A phenylalanine on a β-strand is the landmark of this site on the target, an alkaline proteinase inhibitor/outer membrane lipoprotein Omp19 domain-containing protein. Charged residues lie near the ring, and a largely hydrophobic helix supplies another part of the surface.

The target sequence is: MIHNGCTYRTIAWLLVTFMMFFGDLAMASSLKLADPSQLAGKWQATLIANGGSPESQASTVCTLVLHANQTLGEGAECLSAWLGEQTTGWFTEPDGLAITGPEGSKVLFFSQHRDGFYQSTLKSGLIITLQR

The starting design, a 74-residue minibinder, is: DDEEKYYYFFDLGNIYKIKKIYINLIKDKNGRIRLKVILEFDKKYRKEGRKIAKEIAEELRKYFNEVEVMPVFN

Co-folded model of the target and the binder:
Amino acid sequence: MIHNGCTYRTIAWLLVTFMMFFGDLAMASSLKLADPSQLAGKWQATLIANGGSPESQASTVCTLVLHANQTLGEGAECLSAWLGEQTTGWFTEPDGLAITGPEGSKVLFFSQHRDGFYQSTLKSGLIITLQR
Amino acid sequence: DDEEKYYYFFDLGNIYKIKKIYINLIKDKNGRIRLKVILEFDKKYRKEGRKIAKEIAEELRKYFNEVEVMPVFN
Repeated sequence: MIHNGCTYRTIAWLLVTFMMFFGDLAMASSLKLADPSQLAGKWQATLIANGGSPESQASTVCTLVLHANQTLGEGAECLSAWLGEQTTGWFTEPDGLAITGPEGSKVLFFSQHRDGFYQSTLKSGLIITLQR
Repeated sequence: DDEEKYYYFFDLGNIYKIKKIYINLIKDKNGRIRLKVILEFDKKYRKEGRKIAKEIAEELRKYFNEVEVMPVFN
């Protein structure tokens, strides 16, 4: 007997089982995600443009606030303007952090280059950095 | 400082329409567990992904004290 409506319960049960069995062991072998509460706070977001002059200087540096509840605060509109897409939230990934838009769209990925420094290269070739 | 924090990452490819699972598990000194799960779906599964995330959250809440499951779409 196979119940097609139990797919999501199966995933949840597997997660529970894994966390119960591998809680202590998984710490030693898991990929590390940065703790969101450690990344929350104010960041300096910088848009770096190469060549061309008089345009694109309207907002090259913004203060971007990452809230611990994984929403964006101050600076979200500035980042949205640089991307041409709305930005509303964020979350951590291995080796970086991702920016999300309305309804959960994954809009941008920042690679961690070092502690307190993240970078993303846009399709246009422009670069955005997050620094603390 | 008194909290144990566990981080899990699973690249499922596209099993059950889920591409990736990101898990933050925080266990406090009293043994209470707060769980944050991010489920990444392909953009074409926006409606299904939100439904799946809600159903997974309901199931996980049977075992953990505080659960947040957030779908993301890529």

All structures and outcomes here are computed, and none has been tested by experiment. Each variant is compared with the reference, the best design up to that point. Mutations always belong to the binder.

For the E40N and P71A variant, predicted affinity declines. In the reference, binder E40 forms a salt bridge with target K106, despite lying near the like-charged E93, while P71 only grazes target G104. The variant cannot be placed reliably on the target. Losing the charge or the proline's backbone restraint could be responsible.

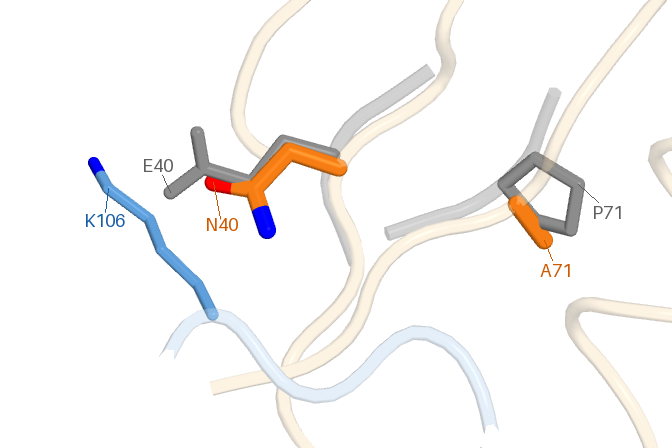
E40N and P71A near target K106, with old side chains in gray, new ones in orange and target residues in blue. Each close-up shows one of several predicted models, with close polar atoms joined by dashes; the text goes by what most predictions agree on, which may be fewer bonds.

If F9Y and E55Y are applied, binding is expected to stay flat. Binder Y9 keeps the phenylalanine's contacts with target L31 and P94 and adds L33. Y55 still rests against target Y8 and now hydrogen-bonds to target R9, but binder E59 loses its salt bridge to that arginine. Gains and losses may cancel, and the starting design remains the reference.

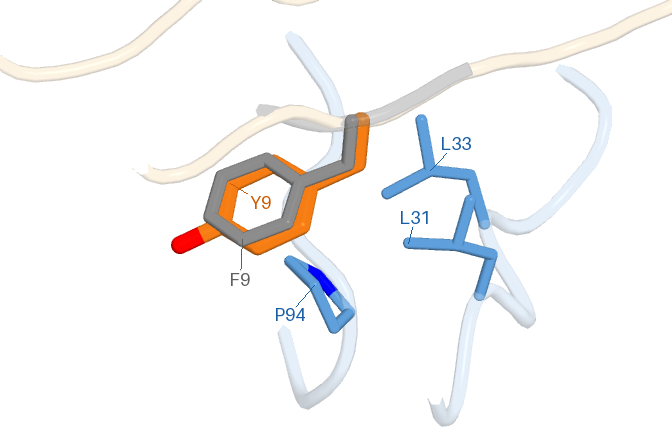
F9Y beside target L31, L33 and P94.

The pair I38V and L60F is probably indistinguishable from the reference in predicted binding. The shorter V38 still meets target F91. On the binder's helix, F60 extends the leucine's contact with target A12 to L15 and V16, yet this wider coverage brings no net benefit.

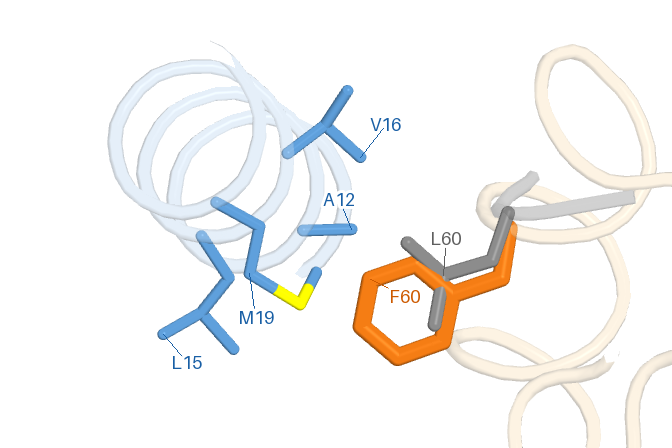
L60F with target A12, L15, V16 and M19.

Introduce F73R and N74A, and the result is a decline in predicted binding. In the reference, binder F73 makes backbone hydrogen bonds with target G104 and K106, and N74 lies against K106. The variant has no dependable binding geometry. Arginine could in principle make the same backbone bonds, so the side chains may help position this strand.

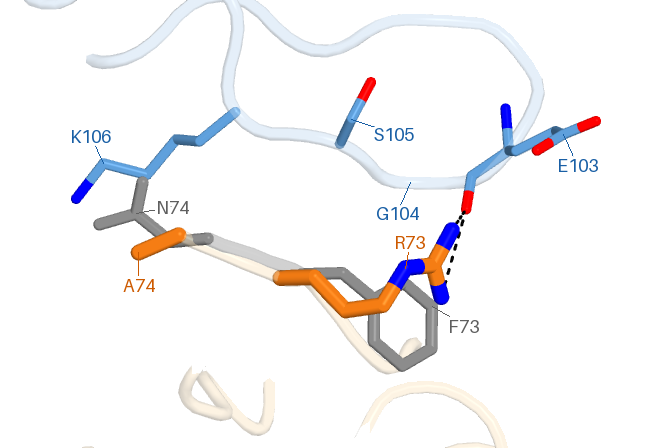
F73R and N74A beside target E103, G104, S105 and K106.

For the F9L and L60F variant, computed affinity falls. F60 again spans target A12, L15 and V16, but L9 keeps only P94 and lets go of L31. The salt bridge from binder E40 to target K106 also disappears. Since L60F was tolerated alongside I38V, the loss of the ring at position 9 is a plausible cause, though it is not isolated.

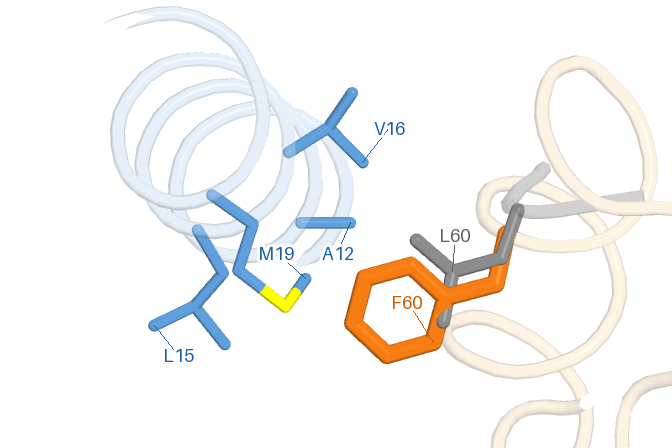
L60F against target A12, L15, V16 and M19.

If I21R and N74Y are applied, predicted binding drops sharply. Binder I21 had packed against target L15, and N74 against K106; no reliable complex emerges once they are replaced. A charged arginine is likely a poor substitute in a hydrophobic contact, although the bulkier chain end may also contribute.

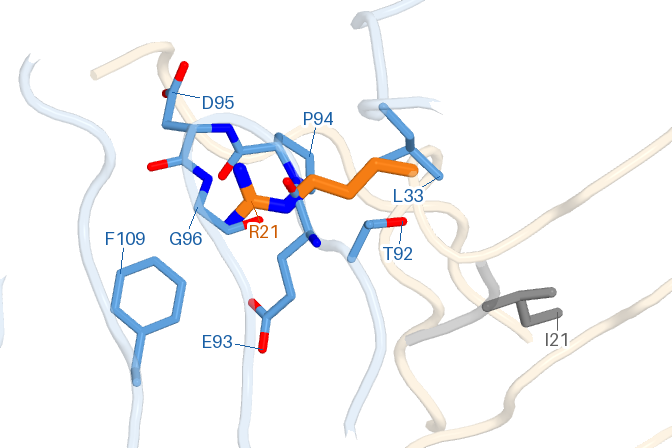
I21R, laid onto the earlier design's pose, with target residues including L33, T92, E93 and P94.

The pair N24T and L60F probably binds more loosely than the reference, by prediction. F60 makes its familiar contacts with the target helix. Binder N24 only brushed target P36, and T24 has no lasting contact at all, so the contacts explain little of the decline.

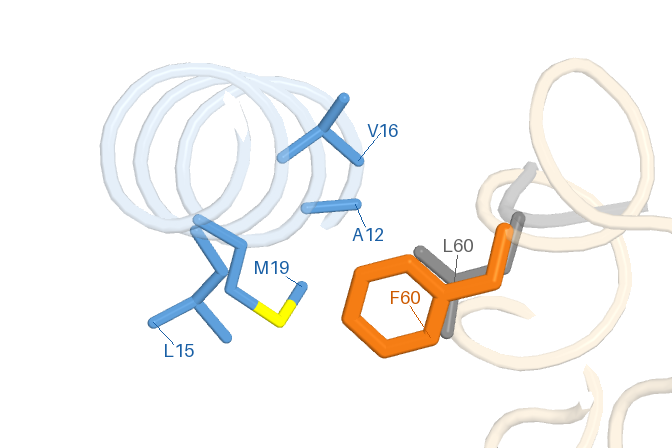
L60F alongside target A12, L15, V16 and M19.

Introduce F9Y and K51E, and computed binding does not shift. Binder Y9 stays on target P94, this time without L31. Position 51 has no steady contact with the target as either lysine or glutamate, which may be why reversing its charge is tolerated.

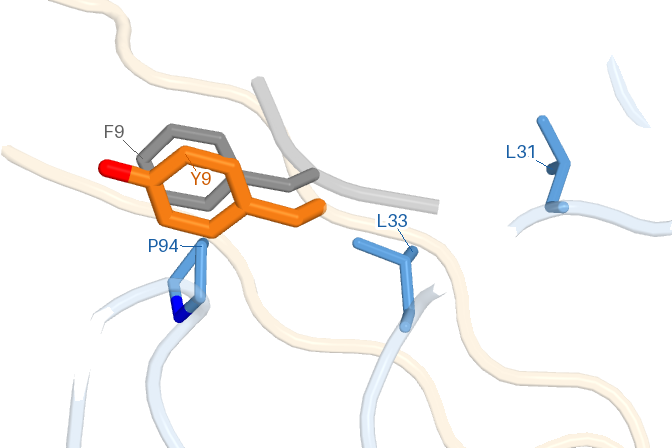
F9Y near target L31, L33 and P94.

For the R46K and M70R variant, predicted affinity improves. Binder M70 had no steady partner, whereas R70 hydrogen-bonds to target T100 and to the backbone of W90, next to F91. Arginine's length and hydrogen-bond donors suit such polar groups bordering a hydrophobic patch. Meanwhile, position 46 trades a hydrogen bond with target S105 for a salt bridge with E103. Either change could account for the gain, and both are carried into the new reference.

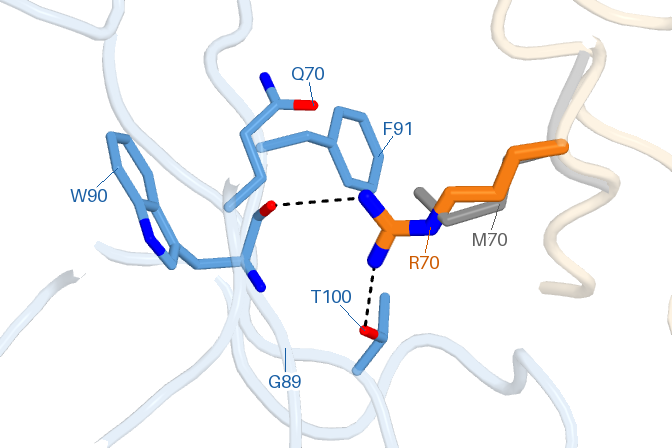
M70R with target Q70, G89, W90, F91 and T100.

If F9Y and V72F are applied, binding is expected to fall steeply. In the reference, binder F9 sits on target P94 and V72 on F91, but the variant finds no convincing placement. F9Y was tolerated in earlier pairs, so suspicion falls on V72F, whose ring may be too large for the space beside F91.

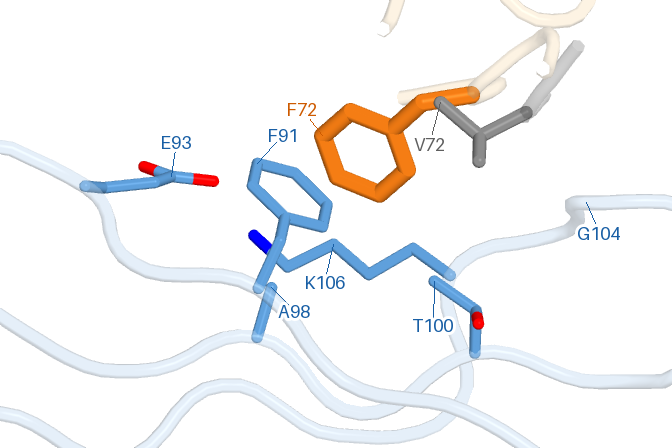
V72F among target F91, E93, A98, T100, G104 and K106.

The pair I38L and E40M is predicted to be much looser than the reference. Binder L38 and M40 both pack against target F91. Methionine removes the like-charge approach to target E93, but also gives up the salt bridge with K106. The charge may be worth more here than added hydrophobic contact, though the altered branching at position 38 could matter too.

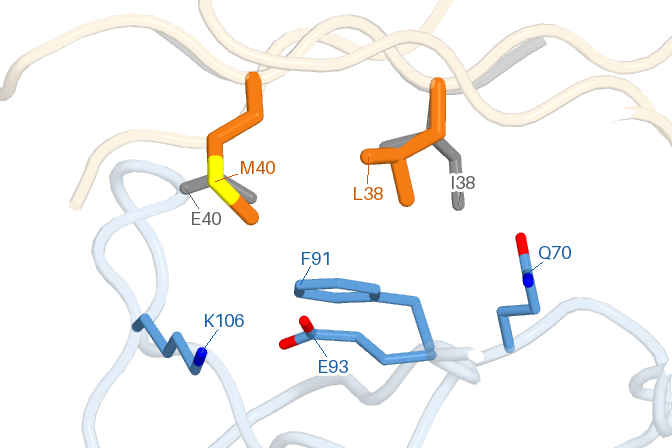
E40M and I38L with target Q70, F91, E93 and K106.

Introduce Y7N and F64I, and the result is a large improvement in predicted binding. Binder N7 keeps the tyrosine's contacts with target L33 and D35, including a hydrogen bond to D35, but leaves P36. I64 barely reaches target M19, where the phenylalanine had packed on both V16 and M19. Elsewhere, binder Y22 gains target L33 and binder N24 gains a hydrogen bond to target Q70. The smaller side chains may let the binder's sheet settle more favorably. Both mutations pass into the new reference.

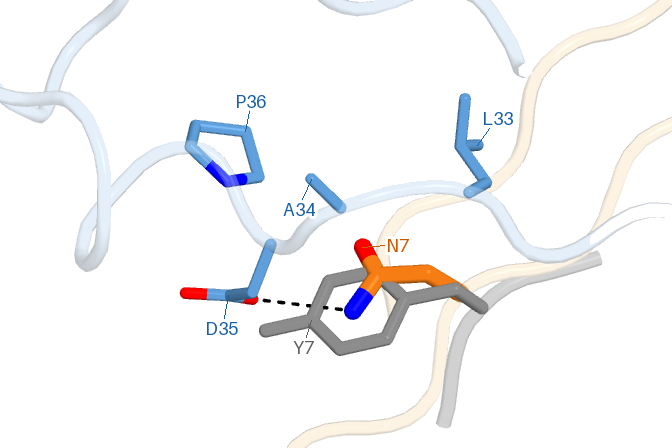
Y7N beside target L33, A34, D35 and P36.

For the N7Y and N14G variant, computed affinity declines steeply. The restored tyrosine returns to target P36 and still bonds to D35, while binder N24 loses both its packing on P36 and its bond to target Q70. This suggests that the ring displaces N24. Position 14 has no steady target contact either way, although glycine could loosen its loop.

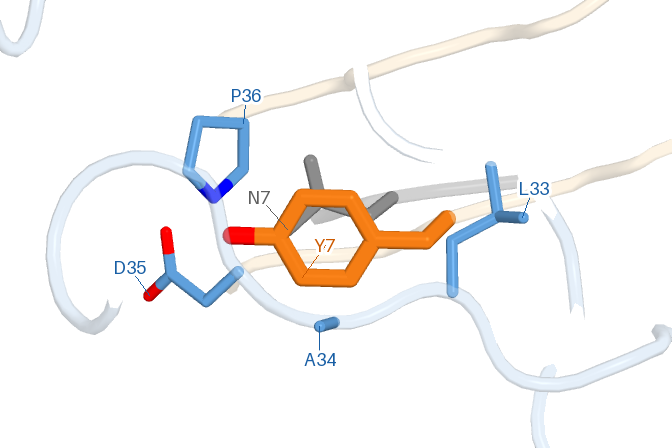
N7Y with target L33, A34, D35 and P36.

If N7Y and F9Y are applied, predicted binding goes down. Binder Y7 again reaches target P36, and the bond from binder N24 to target Q70 again disappears. Y9 holds target P94 but loses L31. With F9Y tolerated in some earlier pairs, the recurring pattern points toward tyrosine at position 7 as a liability.

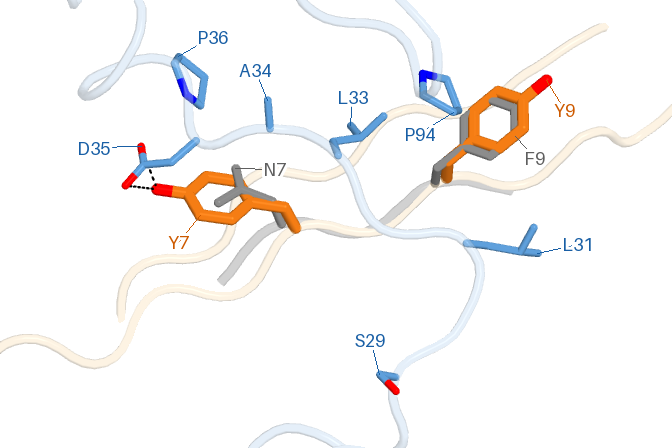
N7Y and F9Y with target residues including L31, L33, D35, P36 and P94.

The pair I23L and E59D is probably level with the reference in modelled affinity. Binder L23 packs on target L15, which the isoleucine only skimmed, while the shorter D59 loses the salt bridge to target R9. Binder N7 gives up its hydrogen bond to target D35, but N7 and F9 gain backbone bonds to target L33 and L31. These exchanges appear to balance, and the reference stands.

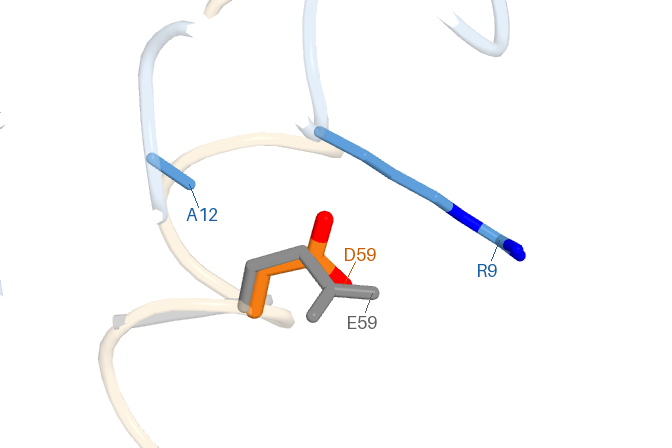
E59D near target R9 and A12.

Introduce N7L and Y22H, and predicted binding suffers a large decline. Leucine has no side-chain donor for target D35, and it also loses L33. Binder H22 retains the tyrosine's contacts with target L33, F91 and E93 and adds a bond to the backbone of T92. Once more, binder N24 separates from target P36 and Q70. A hydrophobic side chain beside the aspartate is a plausible cost, but the histidine may share the blame.

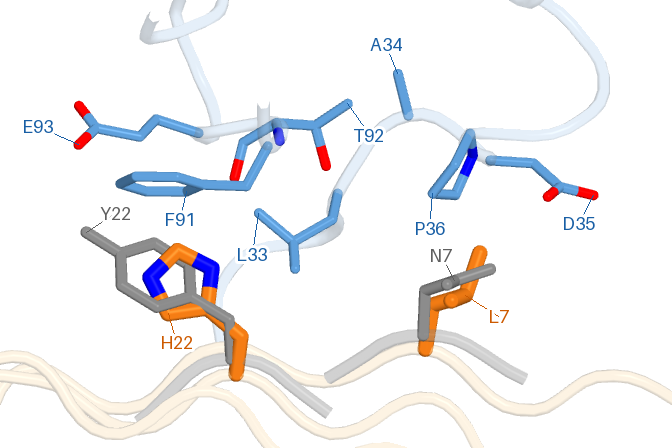
Y22H and N7L with target residues including L33, D35, F91, T92 and E93.

For the I52V and I56V variant, computed affinity holds steady. Binder V52 still touches target Y8, while V56 withdraws from target I11. Binder N7 again loses its bond to target D35 as backbone bonds form with L31 and L33. The binder's helix seems to tolerate this trimming, though neither mutation is kept.

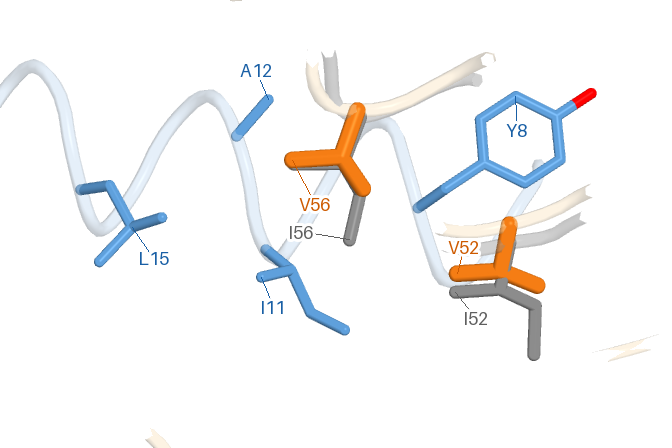
I56V and I52V with target Y8, I11, A12 and L15.

If N7Y and Y22I are applied, binding is expected to weaken. Binder Y7 lies on target L33 and P36 without bonding to D35, and the link from binder N24 to target Q70 is lost again. I22 keeps only F91 of the tyrosine's partners. A new salt bridge from binder K20 to target E93, offset by like-charged K106 nearby, apparently fails to compensate.

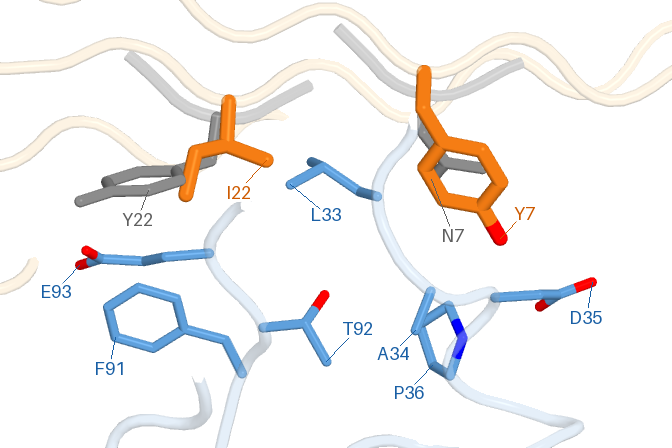
N7Y and Y22I with target residues including L33, D35, P36, F91 and E93.

The best design overall carries Y7N, R46K, F64I and M70R. Its modelled interface is confident, and its predicted binding is far better than that of the start.

Its sequence is: DDEEKYNYFFDLGNIYKIKKIYINLIKDKNGRIRLKVILEFDKKYKKEGRKIAKEIAEELRKYINEVEVRPVFN

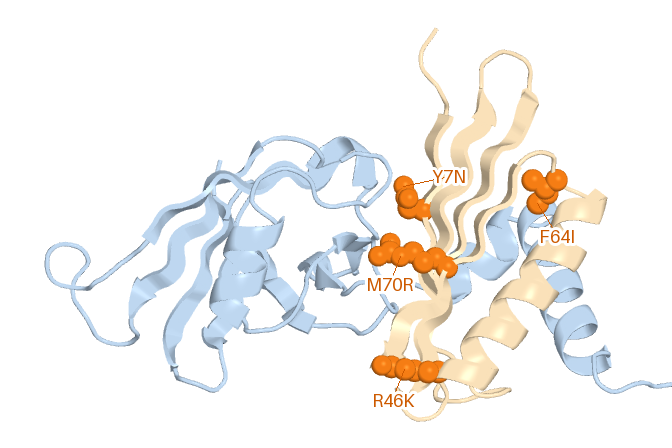
The final complex, with the target in pale blue, the binder in pale orange and side chains that differ from the start as orange spheres.

The predictions favor a binder that covers target F91 with modest aliphatic side chains at positions 38 and 72, and with a tyrosine at 22 that also reaches target L33 and E93. Around this patch they favor polar partners: arginine at 70 for target Q70, T100 and the W90 backbone, basic residues at 46 and 50 near target E103 and S105, and backbone bonds from F73 to target G104 and K106. Position 7 is best served by a small polar residue beside target D35, leaving binder N24 free to reach target Q70. An aromatic ring at 9 suits target L31 and P94.

The target helix takes hydrophobic cover from binder Y8, F10, L25, L35 and Y63 and tolerates several changes on the binder's own helix, but extra bulk there brings no predicted gain. The changes to avoid are tyrosine or leucine at 7, a large ring at 72, arginine at 21, removal of the charge at 40, and replacement of the terminal F73 and N74. Each of these preferences is inferred from paired mutations, and the case at position 7 is the most consistently repeated.